# Shaping a nanobody to an SCP2 domain

A tyrosine lies between helices on the target, a Pseudomonadota SCP2 domain-containing protein, offering a binder both a ring for packing and a hydroxyl for hydrogen bonding. All structures and outcomes here come from prediction, not measurement.

Target sequence: MKLAFASAAWVDEARRVLEDLVSTRGEAGRKFSVCERFTTAPTDVAPSGTAAWHFRIDGKSVTVGAGEIGDADVQITADYRATLPAARLVYTREILAARATQRAAAPPPGIKGDMTKAPPYLVELHNRLALVTV

Starting nanobody: QVQLQESGGGLVQAGGSLRLSCAASGTTFSIFVMGWYRQAPGKERELVAGIFFGGSTVYADSVKSRFTISRDNAKNTVYLQMNSLKPEDTAVYYCAADLFWGGGYLYWGQGTQVTVSS

Backbone model:
Amino acid sequence: MKLAFASAAWVDEARRVLEDLVSTRGEAGRKFSVCERFTTAPTDVAPSGTAAWHFRIDGKSVTVGAGEIGDADVQITADYRATLPAARLVYTREILAARATQRAAAPPPGIKGDMTKAPPYLVELHNRLALVTV
Amino acid sequence: QVQLQESGGGLVQAGGSLRLSCAASGTTFSIFVMGWYRQAPGKERELVAGIFFGGSTVYADSVKSRFTISRDNAKNTVYLQMNSLKPEDTAVYYCAADLFWGGGYLYWGQGTQVTVSS
């Protein structure tokens, strides 16, 4: 089953994956929260043109929701259409090889906040979602 | 802002060894897939080795068994151990940090020259 990137159904799947990851790999005392905004989203994904979602990790617990929150540790803004190809790719040797000739022409995504407390299992969240994202 | 600084390059005889280091500032490696790339004169830049968060690694066929990528998250540093060097390994070596968030952005170091004499 394929889920439109950053849609409500996609956020529900992200919740399921995060609950699994933090319950099995979460660490007591670790707190970390993220809010992501994707601008220029299709209107059938986000009528306002911005798709947003967030999560808050607290040890082996997590809460996940659609929409923005103002107090996340990290705030990320990126273009929906520019993000979609990467959101659909599992990180493998092949993507790393393709990076060798990728131009670094675009500015980095708008990241505000402190990434130093990010749990390492978040790349697994990305890869699991990539398998079901359209 | 993420900044990457390579070091450890230089001139070495064929059969010799070098260890490259890449130190990051402005972030930690915990959310990056790290890679070493190289560009020989007149050639396109190519993947040499990559290391993922759980420690799994990938290598170009031309360097497999001779090169080892590793990282030390406490020192925010990634390494490339290069053994049994050959003249065809001569290149500028680049460290890269692949951030999967927000569309997948790739940060590059400035490069370090490795020259292998025959």

Numbering is sequential along each chain, not by antibody convention. The target's tyrosine is Tyr91. Binder Asp98, in the CDR3 loop, hydrogen-bonds to it and forms a salt bridge with target Arg99, while the binder's framework rests against the helix bearing target Leu96. Each candidate is made from the best design so far, the incumbent, and compared with it.

## The base of CDR3 and its neighbors

The first candidate carries Phe53→Leu + Asp98→Arg + Phe100→Ile. The predicted verdict: strongly destabilizing for binding. No reliable pose emerges, but the replacements put a positive charge near target Arg99 and remove two rings that touched target Val123. Either change could contribute.

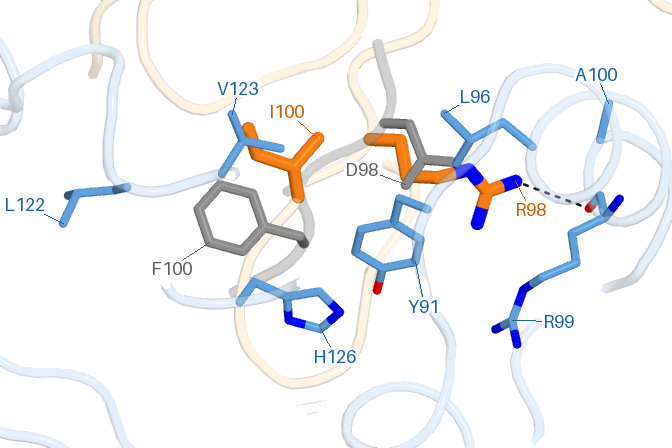
Phe100→Ile and Asp98→Arg near target Tyr91, Arg99 and Val123, with old side chains gray, new ones orange and target residues blue. Dashes in these pictures mark polar contacts in a single prediction; the text follows the consensus of the predictions, so the two can differ.

Following Ile31→Tyr + Val58→Tyr + Asp98→Trp, the nanobody is predicted to bind less tightly. Both tyrosines keep their predecessors' partners. The tryptophan lies against target Arg99 but supplies neither the salt bridge nor the hydrogen bond to target Tyr91, a plausible cost.

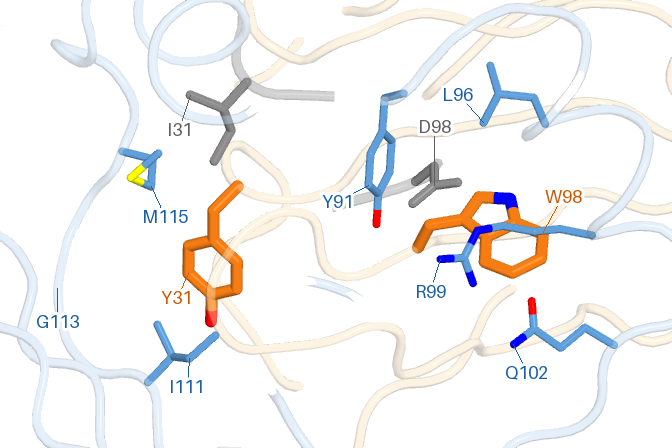
Asp98→Trp and Ile31→Tyr near target Tyr91, Arg99, Ile111 and Met115.

If Thr28→Leu + Ile31→Leu + Phe52→Asn were made, binding would probably be compromised. The original residues touch target Thr116, Met115 and the Tyr91–Thr92–Leu96 patch, respectively. A small amide may cover that patch poorly, though the new pose is too uncertain to tell.

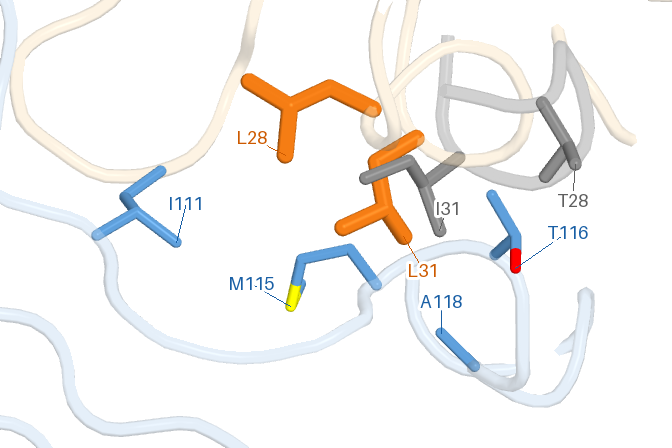
Ile31→Leu and Thr28→Leu near target Met115 and Thr116.

For Asp98→Gly + Leu99→Pro, the computed verdict is destabilizing. Glycine cannot pair with target Arg99, and proline constrains the backbone where leucine met target Ile111. Without a dependable pose, both explanations remain inferences.

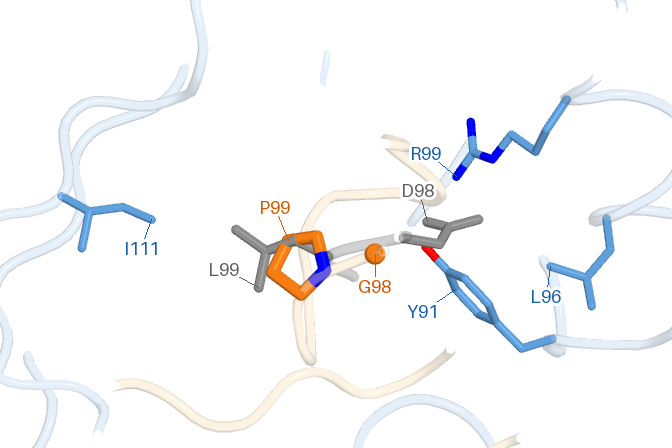
Leu99→Pro and Asp98→Gly, laid onto the incumbent's pose, near target Tyr91, Arg99 and Ile111.

## CDR1 and the target helix

With Val33→Tyr + Gly50→Asn + Tyr59→Ile, the candidate is expected to bind about as tightly as the incumbent. Binder Tyr33 retains target Leu96, reaches Tyr91 and hydrogen-bonds to Arg99, while the other two positions stay peripheral. Losses elsewhere, including binder Phe100's contact with target Tyr91, may offset these gains.

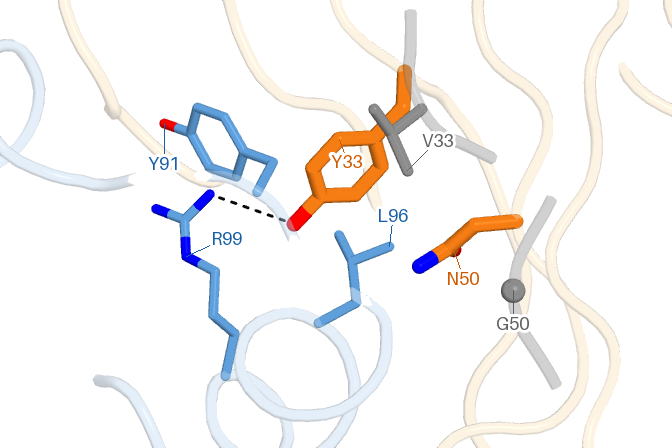
Val33→Tyr and Gly50→Asn near target Tyr91, Leu96 and Arg99.

Were Ser30→Ile + Val33→Phe + Trp101→Tyr made, binding would probably change little. The pose shifts, and binder Ile30 gains target Thr116. Binder Trp101 occupied a pocket including target Glu36, Phe55 and Ile76, whereas tyrosine meets His126 instead. The large ring thus appears replaceable.

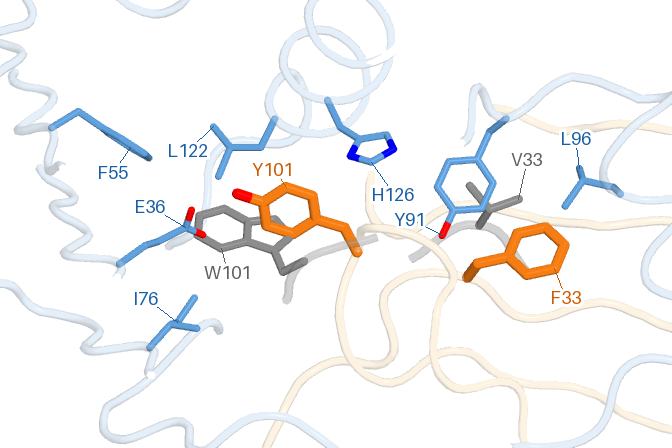
Trp101→Tyr and Val33→Phe near target Glu36, Ile76, Leu96 and His126.

Val33→Phe alone is predicted to be neutral for binding. Either side chain rests on target Leu96, and neighboring contacts are both gained and lost. Aromatic bulk seems to bring no net benefit here.

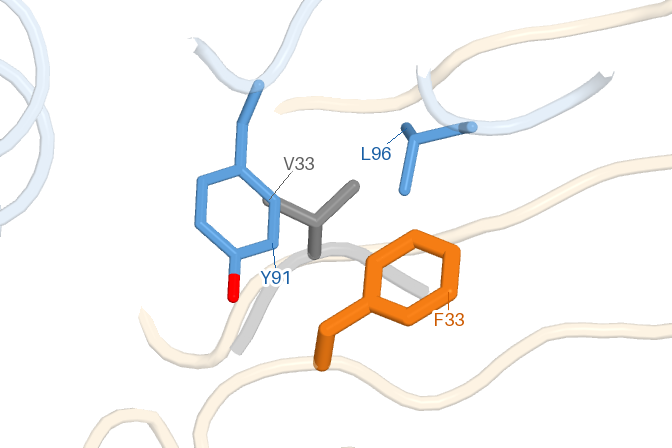
Val33→Phe near target Tyr91 and Leu96.

## Along the CDR3 loop

Following Asp98→Ser + Trp101→Tyr + Gly102→Leu, modelled binding weakens. Binder Tyr101 touches target Glu36, Thr83 and His126, and binder Leu102 reaches target Pro108 and Pro109. Serine hydrogen-bonds to target Arg99 but lacks aspartate's charge and its contact with Tyr91, which may explain the decline.

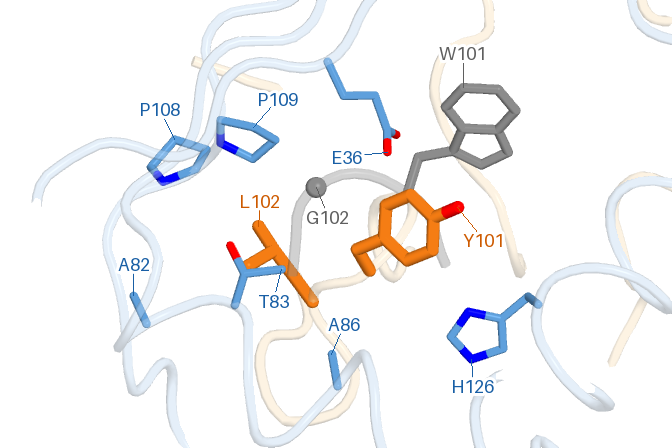
Trp101→Tyr and Gly102→Leu near target Glu36, Pro108, Pro109 and His126.

If Tyr105→Glu were made, binding would probably suffer. Tyrosine lies along target Ala106 through Pro109, whereas glutamate only grazes Pro108 and Pro109. Aromatic rings stack well on prolines, and this isolated replacement suggests that a carboxylate is a poor substitute.

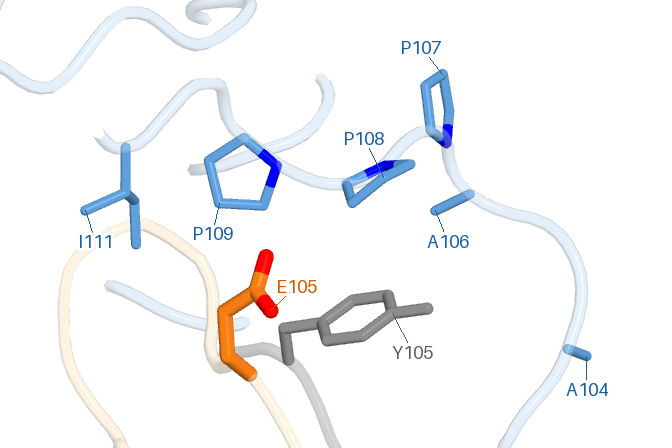
Tyr105→Glu near target Ala106, Pro107, Pro108 and Pro109.

The next candidate carries Gly50→Ser + Phe100→Tyr + Gly103→Thr. The predicted verdict: destabilizing. Binder Tyr100 keeps its packing and adds hydrogen bonds to the backbone of target Leu122 and Val123, while the threonine meets target Pro109. Although binder Val33 loses target Leu96, the contacts do not readily explain the result.

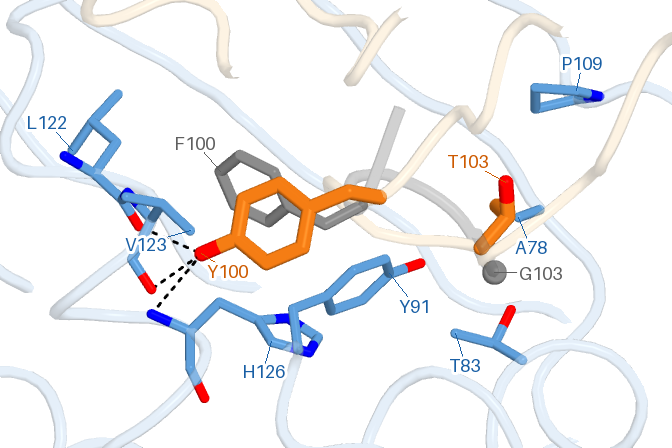
Phe100→Tyr and Gly103→Thr near target Pro109, Leu122 and Val123.

## The Val123 surface and the Glu36 pocket

After Gly50→Phe + Phe53→Asn, predicted binding stays about the same, so the starting design remains the incumbent. Binder Phe50 takes over target Leu96 from binder Val33. The asparagine loses target Val123, but binder Phe52 picks it up, suggesting that neighbors compensate.

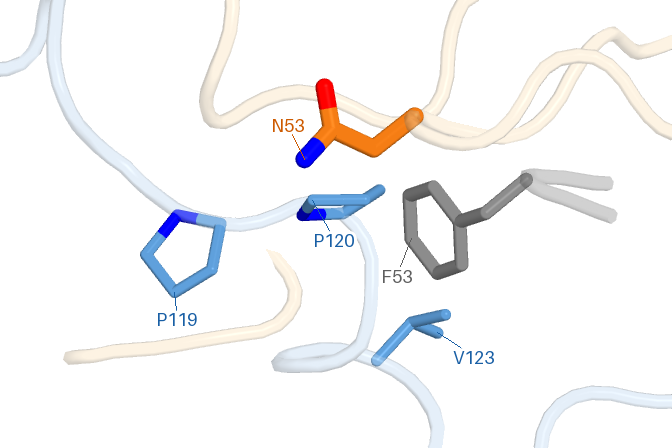
Phe53→Asn near target Pro119, Pro120 and Val123.

If Phe32→Trp + Val58→Ile + Trp101→Arg were made, binding would probably improve, and this candidate becomes the incumbent. Binder Phe32 had no steady partner, but in a shifted pose tryptophan meets target Tyr91, Leu122, Val123 and His126. The isoleucine keeps target Arg93. The new arginine forms a salt bridge with target Glu36, which Trp101 merely touched. Both packing and charge pairing may help, but neither is isolated.

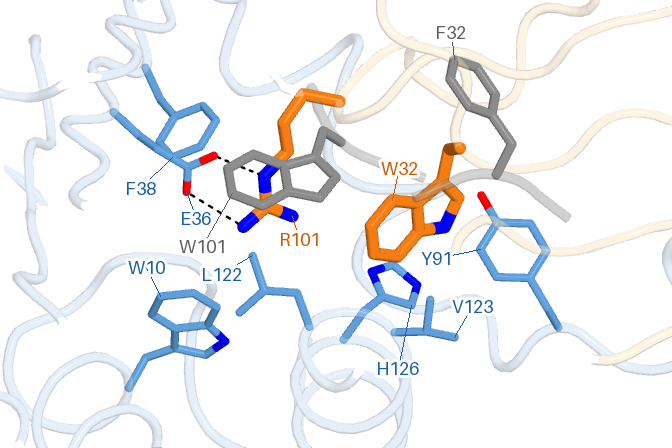
Trp101→Arg and Phe32→Trp near target Glu36, Tyr91, Val123 and His126.

## The rim of the interface

Ser30→Ile is computed to destabilize binding. Both side chains touch target Met115, so the extra bulk finds no new partner. Binder Arg101 also loses target Ile76, hinting at an indirect cost.

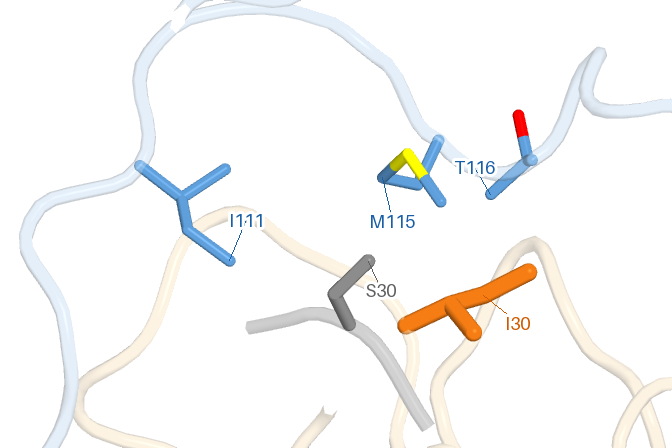
Ser30→Ile near target Ile111, Met115 and Thr116.

Following Gly54→Asp + Gly103→Asp, the nanobody is predicted to bind more tightly, and both replacements are kept. The glycines only skimmed the target. Binder Asp54 now lies against target Pro120 and Val123, while binder Asp103 touches target Ala82 and Ala106 and hydrogen-bonds to the backbone of Ala105 and Ala106. Neither forms a salt bridge, so closer fit may be the benefit.

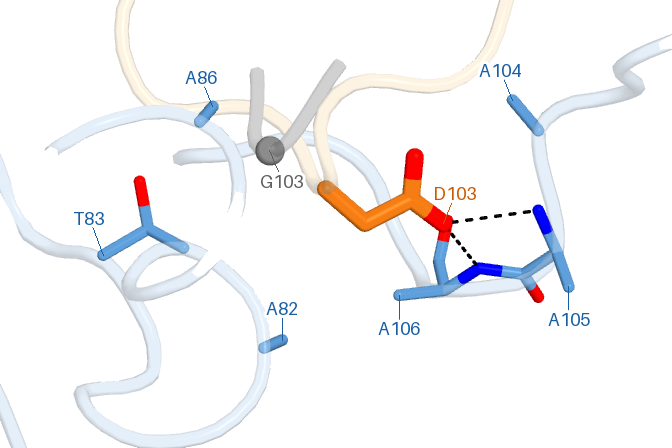
Gly103→Asp near target Ala82, Ala105 and Ala106.

## The helix face and the CDR3 tip

With Val33→Leu, binding would probably improve, and this candidate becomes the incumbent. Valine had come to touch target Tyr91 as well as Leu96, whereas leucine keeps only Leu96. The pose shifts: binder Trp32 takes over the hydrogen bond to target Tyr91 from binder Asp98, and binder Phe29 reaches target Ile111. The gain may come from this reseating.

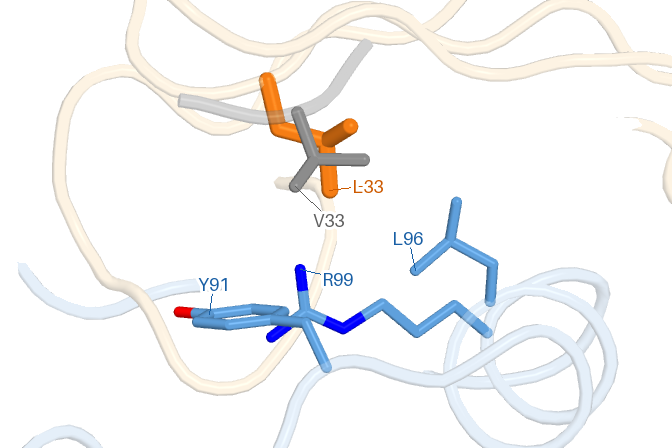
Val33→Leu near target Tyr91, Leu96 and Arg99.

For Ser30→Arg + Arg101→Ser + Gly102→Thr, the predicted verdict is strongly destabilizing. Binder Arg30 gains a hydrogen bond to the backbone of target Thr116. However, the pose moves, and the binder loses Arg101's salt bridge to target Glu36, Gly102's backbone hydrogen bond to target Arg99 and Trp32's hydrogen bond to target Tyr91. These losses likely outweigh the gain.

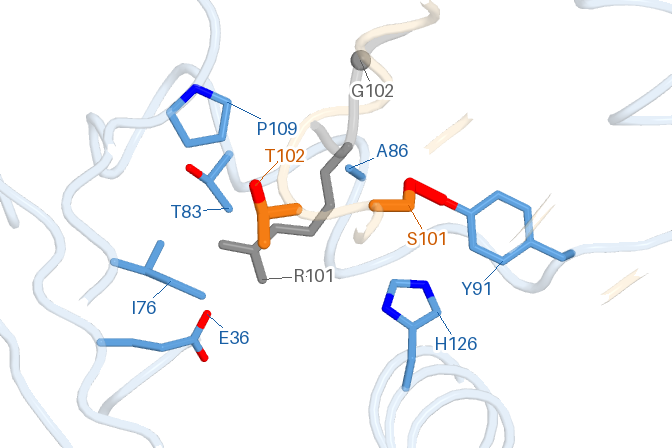
Arg101→Ser and Gly102→Thr near target Glu36, Thr83 and Tyr91.

## The whole interface

The best design carries Phe32→Trp + Val33→Leu + Gly54→Asp + Val58→Ile + Trp101→Arg + Gly103→Asp. Its interface is modelled with confidence, and its predicted binding is far better than the starting nanobody's.

Final sequence: QVQLQESGGGLVQAGGSLRLSCAASGTTFSIWLMGWYRQAPGKERELVAGIFFDGSTIYADSVKSRFTISRDNAKNTVYLQMNSLKPEDTAVYYCAADLFRGDGYLYWGQGTQVTVSS

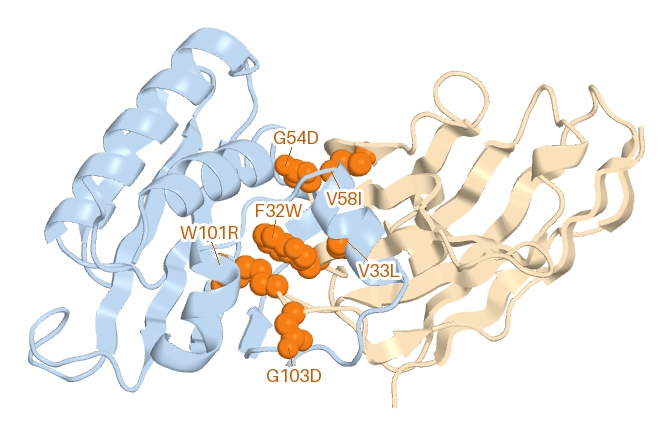
The final complex, with the target pale blue, the binder pale orange and side chains that differ from the start as orange spheres.

The predictions favor complementary charges around a hydrophobic center. Binder Asp98 pairs with target Arg99, binder Arg101 with target Glu36, and binder Asp61, never varied, with target Arg93. The center suits a hydrogen-bonding aromatic at binder position 32 against target Tyr91, and leucine at 33 against target Leu96. Binder Phe52, Phe53, Ile58 and Phe100 extend the nonpolar contact, and aspartates at 54 and 103, favored as a pair, reach the target backbone.

On the binder, the predictions discourage glutamate in place of Tyr105 and, in the Trp32 and Arg101 background, isoleucine at 30. They also caution against replacing Asp98 or Phe100, or losing Arg101 and Gly102 together, although that evidence comes only from combined replacements.